Mutating a nanobody against ribosomal protein bL21

The target is large ribosomal subunit protein bL21 from the Parcubacteria group, or possibly one domain of it: MDFAIIQTYGKQYTVAEGDVIKLSVRMEENSKTMNFDEVLLVHKDGKTVVGKPFISNASVAGEVVDQGRDRKIIIFKYKPKKRYRVTRGHRQDFARVKIGKITA

The starting binder is a 119-residue nanobody: QVQLQESGGGLVQSGGSLRLSCAASRNILSFVLMGWYRQAPGNQRELVASILLDGSTVYVDSVKGRFTISRDIAENTVYLQMNSLNPEDTAVYYCKGIERRRGEWDDYWGKGTQVTVSS

A model of the two together, with the target as the first chain:
């Protein structure tokens, strides 16, 4: 099967066409597409190419299928005898991106 | 459930050779890709060499011509022959396997083996 390893926003993802990945990013409100050009490895049509660190002229198409904000709550591991809960409302922007064509 | 066990690391003088082994607890043909990564102190873990299900191999430029990845399917083992070692090759070397199951990608890592090249 065809697949690629991409790097985006400091993380690496192994992806195939049709996969959905979740990115911690803020998207422009009108953005519907992304293009991933930091491609570390492509396996396509029985051939494999590795980058140096990125493959020249390789790309992976993406379609933004969802976006929003998560609430991130930091919870300390230790629990006092009485329940104290400190909740800080941190919002983490996200986008869900459906992987499209892998070009190399 | 999947276990990858590296061996063959150690201390070697510059110009020397080492052969790393990665024994898998599962048939290595179940992985779409197996490979070797390395991590020097203070650096990100980086790809060194990979072998794919069809037996094809790829190398990063810094090791091309010096390192050879290979496999023995009957022994469920992947090897990295490292020749002409220099101090910049000093790192912890990790075996990695990538499997696609039920529409999901699963990455498996060994615990790593230290390679130290003295000048």
């Amino acid at each position: 099967m065809d697949f690629a390893i991409i790097q985006t926003y400091g993380k690496q993802y192994t992806v195939a066409e049709g996969d959905v990945i979740k990115l911690s990013v803020r998207m422009e409100e009108n953005s519907k597409t992304m293009n991933f050009d930091e491609v570390l490895l492509v396996h396509k049509d029985g051939k494999t190419v590795v980058g140096k660190p990125f493959i020249s002229n390789a790309s992976v198409a993406g379609e933004v299928v969802d976006q929003g904000r998560d609430r991130k709550i930091i919870i300390f591991k230790y629990k006092p005898k009485k329940r104290y809960r400190v909740t800080r409302g941190h919002r983490q922007d996200f986008a869900r991106v459906k992987i499209g064509k892998i070009t190399a | 459930q999947v276990q990858l066990q590296e061996s063959g690391g150690g201390l070697v003088q510059s110009g020397g050779s080492l052969r790393l082994s990665c024994a898998a607890s599962r048939n290595i043909l179940s992985f779409v890709l197996m490979g070797w990564y390395r991590q020097a102190p203070g650096n990100q873990r980086e790809l060194v060499a990979s072998i794919l299900l069809d037996g094809s191999t790829v190398y990063v430029d810094s090791v091309k011509g010096r390192f050879t990845i290979s496999r023995d399917i009957a022994e469920n083992t992947v090897y990295l022959q490292m020749n002409s070692l220099n101090p910049e090759d000093t790192a912890v070397y990790y075996c990695k396997g990538i499997e696609r199951r039920r529409g999901e990608w699963d990455d498996y890592w060994g615990k790593g083996t230290q390679v130290t090249v003295s000048s």

The site on the target lies mostly on β-strands. These carry the hydrophobic Phe3, Ile5, Val15, Leu40, Leu41 and Val50, and the polar or charged Gln12, Thr14, Asp19, His43, Lys47 and Thr48. Loops add Met1, Ala16, Gly46, Gly51 and Lys52.

Structures and binding changes alike are predicted for each mutant, not measured. All mutations are in the nanobody, which is numbered sequentially rather than by an antibody scheme. Each mutant is made from the incumbent, the best design so far, and compared with it. The first incumbent is the starting design, which the model cannot dock with confidence.

1. V58L/W105L lengthens a CDR2 side chain and removes an indole from CDR3, neither with known target contacts. The pair is computed to be unfavorable and is dropped. The mutant has no reliable placement either, so there is no structural explanation to offer.

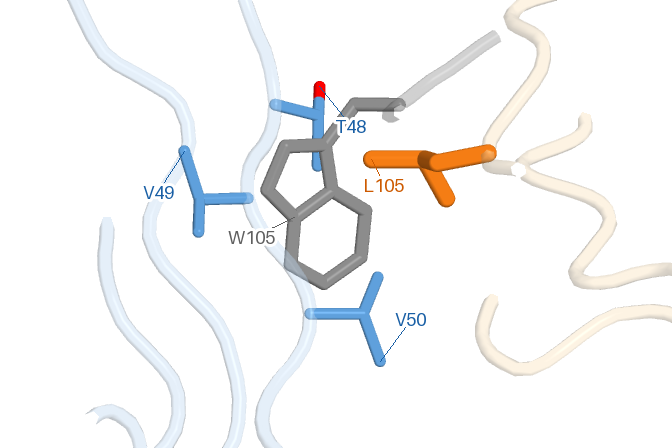
W105L beside target Thr48, Val49 and Val50, with the old side chain in gray, the new one in orange and target residues in blue. Here and below, any dashes link polar atoms that lie close in one sampled model; the text follows the consensus of the predictions, so the two can differ.

2. L33V shortens a CDR1 leucine, its partners still undefined, to a β-branched residue. This mutant is expected to be a weaker binder. Its docking stays uncertain, leaving the cause open.

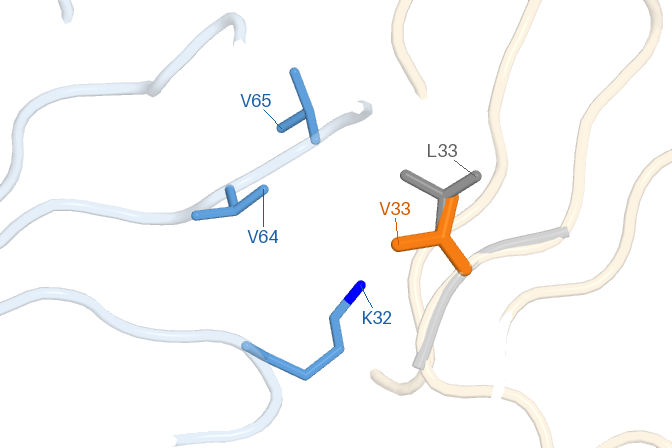
L33V with target Lys32, Val64 and Val65.

3. L33I/L52I moves the branch point of two leucines, in CDR1 and CDR2, neither yet placed on the target. The change is predicted to destabilize the complex. No dependable pose emerges, and the two effects cannot be separated.

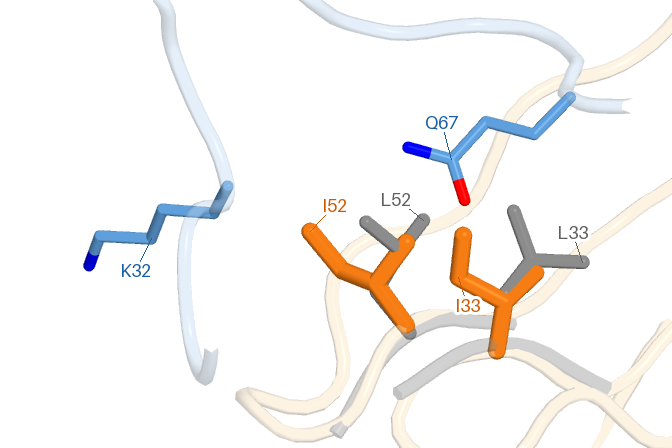
L33I/L52I with target Lys32 and Gln67.

4. R100K/W105I alters two CDR3 residues with no assigned contacts, keeping the positive charge at one and making the other aliphatic. The result is computed to be unfavorable. Both replacements have less hydrogen-bonding capacity, but without a trustworthy pose that is only a possible reason.

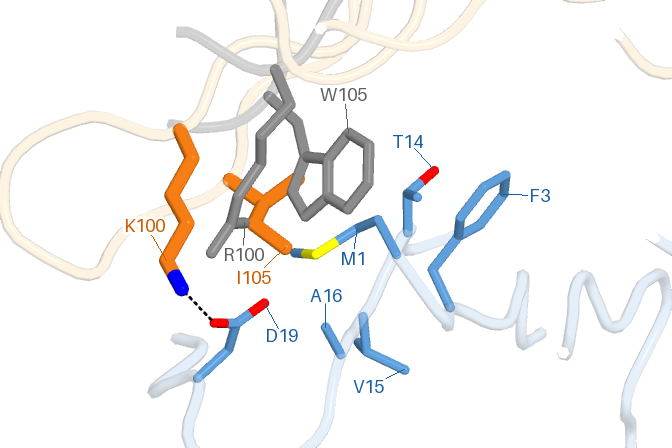
R100K/W105I with target Met1, Phe3, Thr14 and Asp19.

5. R100S trades the same unplaced arginine for a small, neutral side chain. A weaker binder is expected. Although the pose remains unresolved, this single mutation suggests that Arg100 offers something serine cannot.

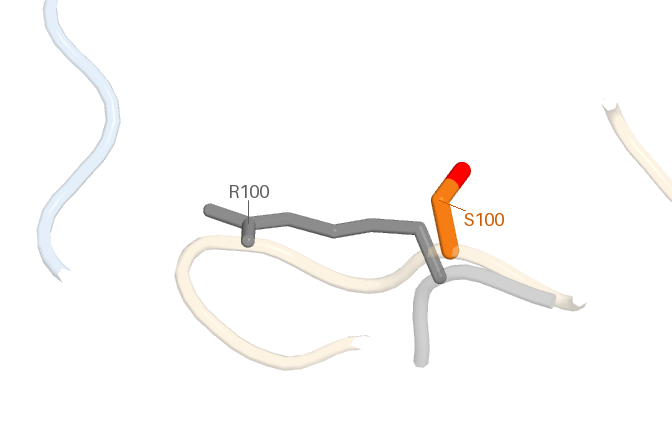
R100S, with no target residue close enough to draw.

6. S56Y/V58S adds an aromatic ring and removes a hydrophobic side chain in CDR2, where contacts are likewise unknown. Together they are predicted to destabilize the complex, for reasons the uncertain docking cannot reveal. The starting design remains the incumbent.

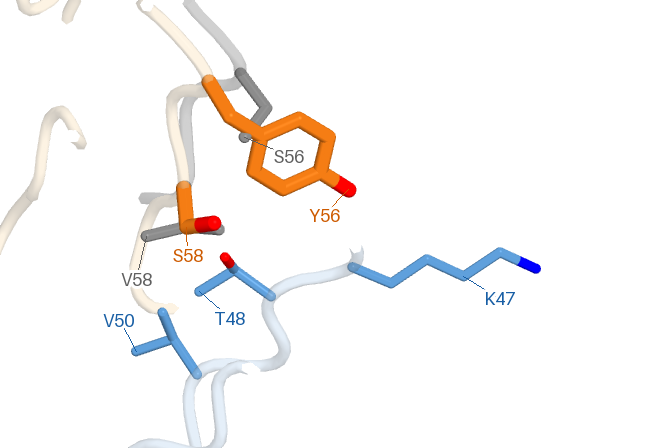
S56Y/V58S with target Lys47, Thr48 and Val50.

7. L29S/L52V makes a CDR1 leucine polar and shortens one in CDR2, neither with established partners. The pair is computed to be favorable and becomes the incumbent. There is now an interpretable pose, in which Val52 packs against target Phe3, His43 and Thr48, while Ser29 makes no consistent contact. A compact hydrophobe may suit that surface, but Ser29 could be helping indirectly through its loop.

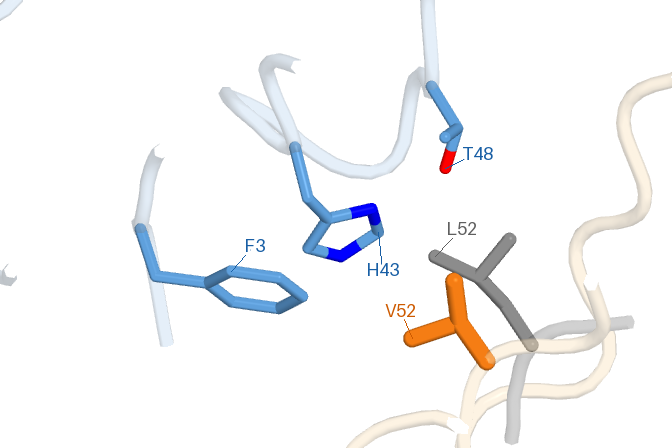
L52V with target Phe3, His43 and Thr48.

8. L33I, now on its own, reshapes a leucine that rests on target Phe3 and Leu41. It is predicted to destabilize the complex severely and is discarded. The model can no longer place the binder reliably. Since the two side chains are isomers, shape probably matters here, at least with these neighbors.

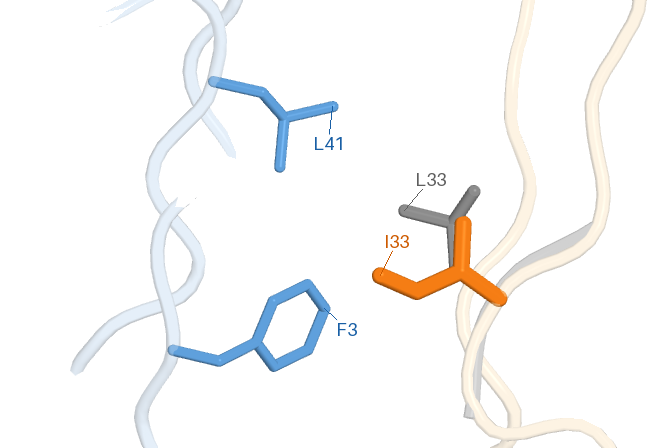
L33I with target Phe3 and Leu41.

9. K96L/G103H replaces two CDR3 residues at the fringe of the interface: Lys96 grazes target Gln12, and Gly103 grazes target Asp19. The mutant is expected to bind more weakly, and its pose becomes uncertain. Such light contacts hardly explain this, though losing a charge or a flexible glycine might disturb the loop.

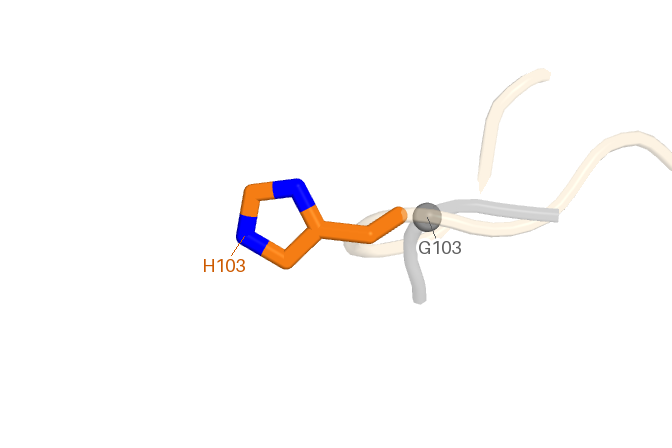
G103H, with no target residue within drawing range.

10. V52I adds a carbon to the valine lying against target Phe3, His43 and Thr48. Predicted binding is essentially unchanged, so valine stays. Ile52 meets the same residues, suggesting room for either β-branched side chain. Elsewhere, binder Asp61 loses its packing against target Lys52.

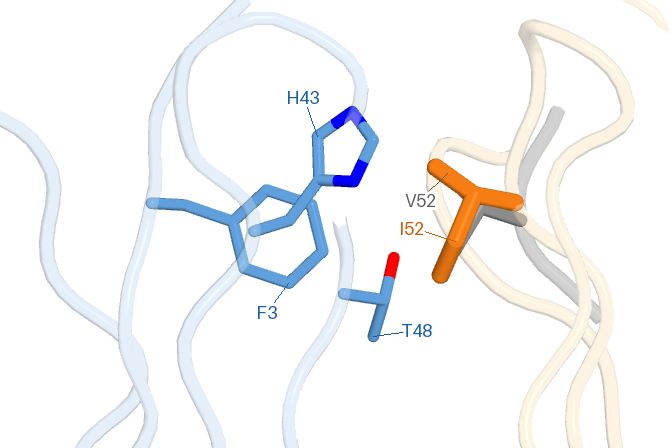
V52I with target Phe3, His43 and Thr48.

11. Y59L removes an aromatic ring that only brushes target Val50. The mutation is computed to be neutral and is not kept. Leu59 brushes the same valine, so this position probably contributes little to the interface.

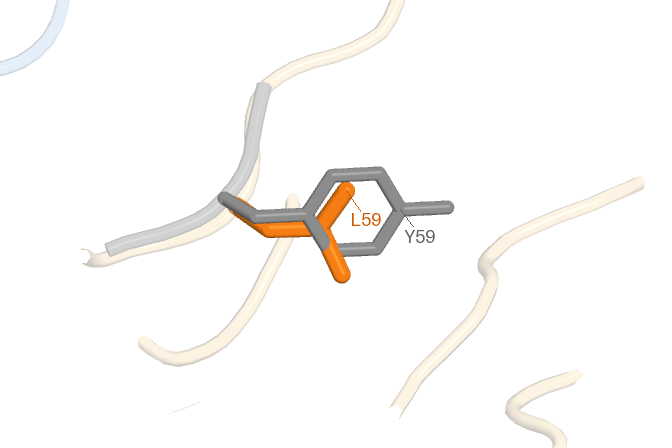
Y59L, with no target residue near enough to show.

12. G103H/W105N changes the glycine at the edge of target Asp19 along with a well-engaged tryptophan. Trp105 packs against target Met1, Phe3, Thr14 and Val15, and hydrogen-bonds to the Thr14 backbone and to Asp19. A much weaker binder is expected, with no reliable pose left. Asparagine could hardly cover the surface that the indole does, but G103H also appeared in the unfavorable mutant 9 and may share the blame.

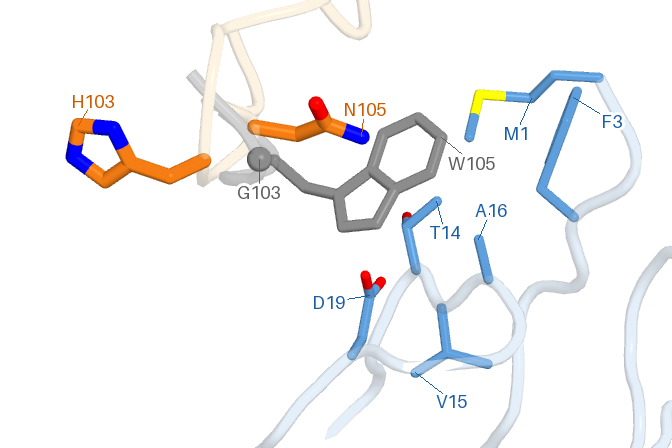
G103H/W105N with target Met1, Phe3, Thr14, Val15 and Asp19.

13. V32P puts a proline in CDR1 where valine contacts target Phe3. It is predicted to stabilize the complex and is carried forward. Pro32 still lies against Phe3, and binder Asp61 loses its packing on target Lys52, so the contacts do not account for the gain. Proline may instead restrain the loop in a suitable conformation.

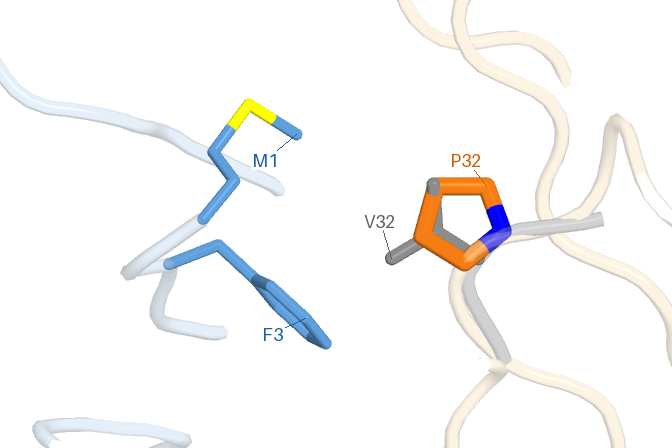
V32P with target Met1 and Phe3.

14. L33N puts an amide of similar size in place of the leucine on target Phe3 and Leu41. This is computed to be strongly unfavorable, and the Pro32 incumbent stands. The docking becomes unreliable, plausibly because these nonpolar side chains offer the amide no hydrogen bonds in return for shedding water.

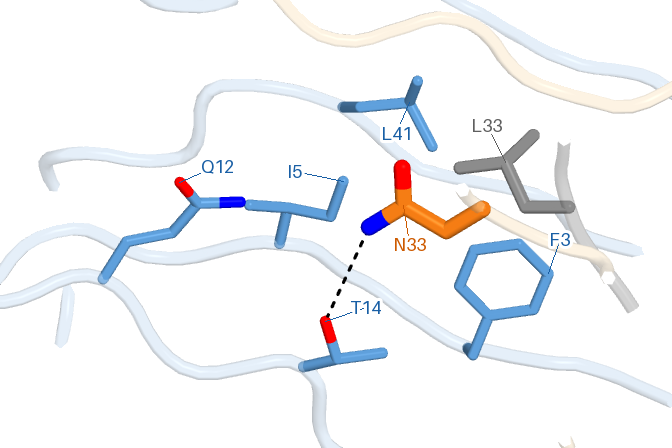
L33N with target Phe3, Ile5, Gln12, Thr14 and Leu41.

15. L33I/V58G revisits the leucine on target Phe3 and Leu41 and strips away a valine that packs against target Thr48 and Val50. The mutant is expected to be a stronger binder and takes over as incumbent. Ile33 keeps both of leucine's partners, while Gly58 only skims those of valine. Binder Ser56 gains hydrogen bonds to the backbone of target Gly46 and Thr48, and framework Leu47 now reaches target Leu41. Removing the valine may let CDR2 settle closer. L33I was costly in mutant 8, so its effect seems to depend on Pro32, Gly58 or both, and neither mutation here can take sole credit.

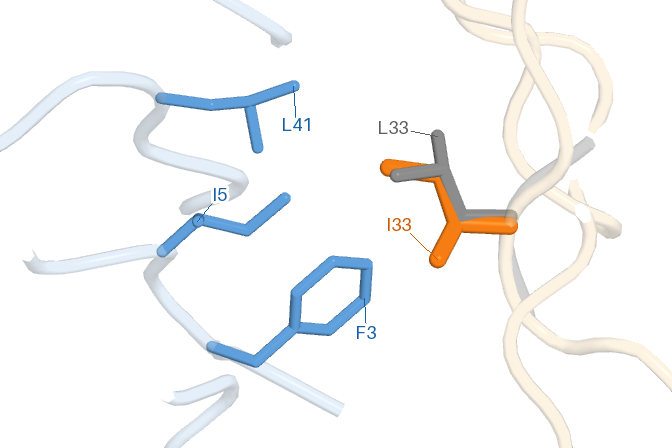
L33I with target Phe3, Ile5 and Leu41.

16. P32V/S56G restores valine where proline now only lightly touches target Phe3. It also removes the serine side chain from a residue that hydrogen-bonds to the target's Gly46 and Thr48 backbone and Thr48 side chain. The pair is predicted to destabilize the complex greatly and is rejected. Val32 packs on Phe3, but Gly56 makes none of those hydrogen bonds. Binder Asp61 loses its packing and salt bridge with target Lys52, which binder Val60 now contacts. The missing hydrogen bonds are a likely cause, though reversing the favorable proline may also contribute.

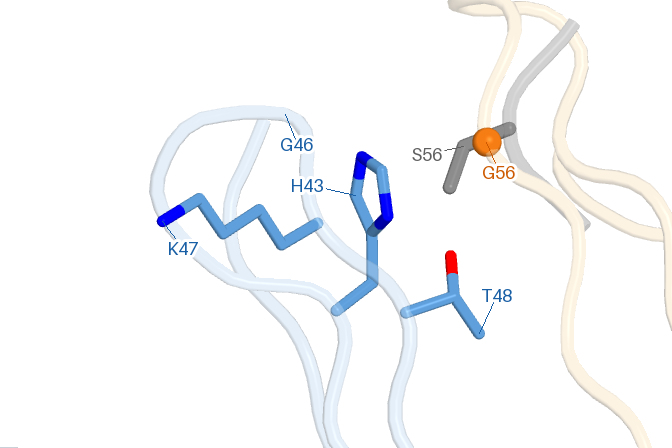
S56G with target His43, Gly46, Lys47 and Thr48.

17. D106N neutralizes a CDR3 aspartate with no persistent target contact. Computed binding is about the same, and the incumbent is retained. Asn106 also stays clear of the target. The salt bridge from binder Asp61 to target Lys52 disappears, which suggests that it is dispensable.

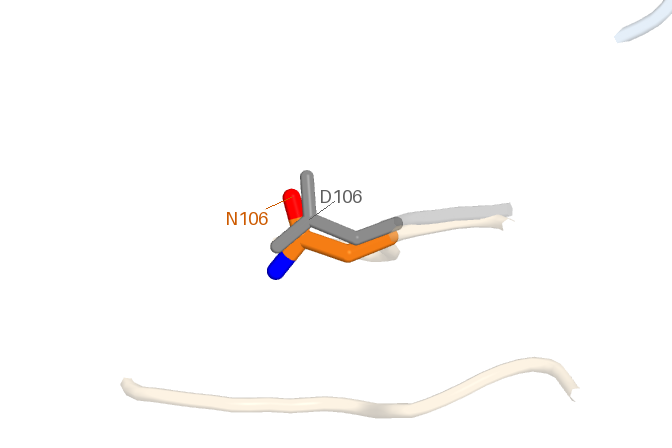
D106N, with no target residue close enough to appear.

The best design overall is mutant 15, carrying L29S/V32P/L33I/L52V/V58G. It is expected to be a much stronger binder than the start, although confidence in its modelled interface is only moderate.

Its sequence is: QVQLQESGGGLVQSGGSLRLSCAASRNISSFPIMGWYRQAPGNQRELVASIVLDGSTGYVDSVKGRFTISRDIAENTVYLQMNSLNPEDTAVYYCKGIERRRGEWDDYWGKGTQVTVSS

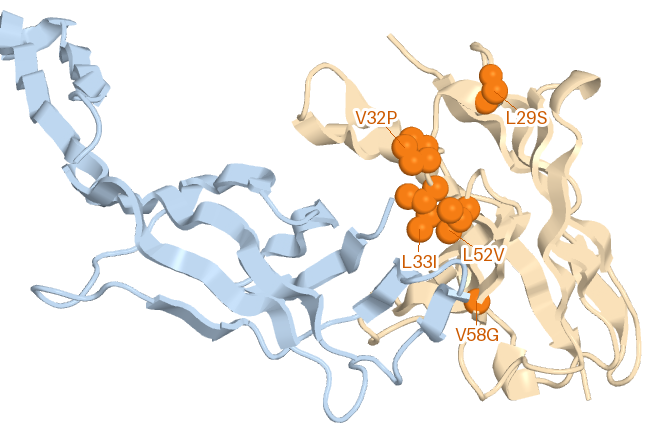
The whole final complex, with the target in pale blue, the binder in pale orange and side chains that differ from the start as orange spheres.

The predictions favor a binder that covers the hydrophobic patch around target Phe3 and Leu41 with closely fitting nonpolar side chains. Binder position 33 suits leucine, or isoleucine in the company of Pro32 and Gly58. Position 52 accepts valine or isoleucine against target Phe3 and His43, and framework Leu47 covers target Leu41 and Val50. Proline is preferred to valine at 32, perhaps for the shape it gives the loop.

Around that patch, the models favor polar anchors. In CDR2, Ser56 hydrogen-bonds to target Gly46 and Thr48, and Asp54, which was never mutated, to target His43. In CDR3, Trp105 spans target Met1, Phe3 and Thr14 while hydrogen-bonding to the Thr14 backbone and Asp19. Arg100 lies against target Met1 and forms a salt bridge with Asp19, and Ile98 packs on target Thr14.

The predictions argue most directly against asparagine at binder position 33 and serine at 100. Replacing Ser56, Gly103 or Trp105 also looks risky, although each was changed only alongside another mutation. Binder positions 59 and 106 tolerate the substitutions tried, and the salt bridge to target Lys52 appears optional.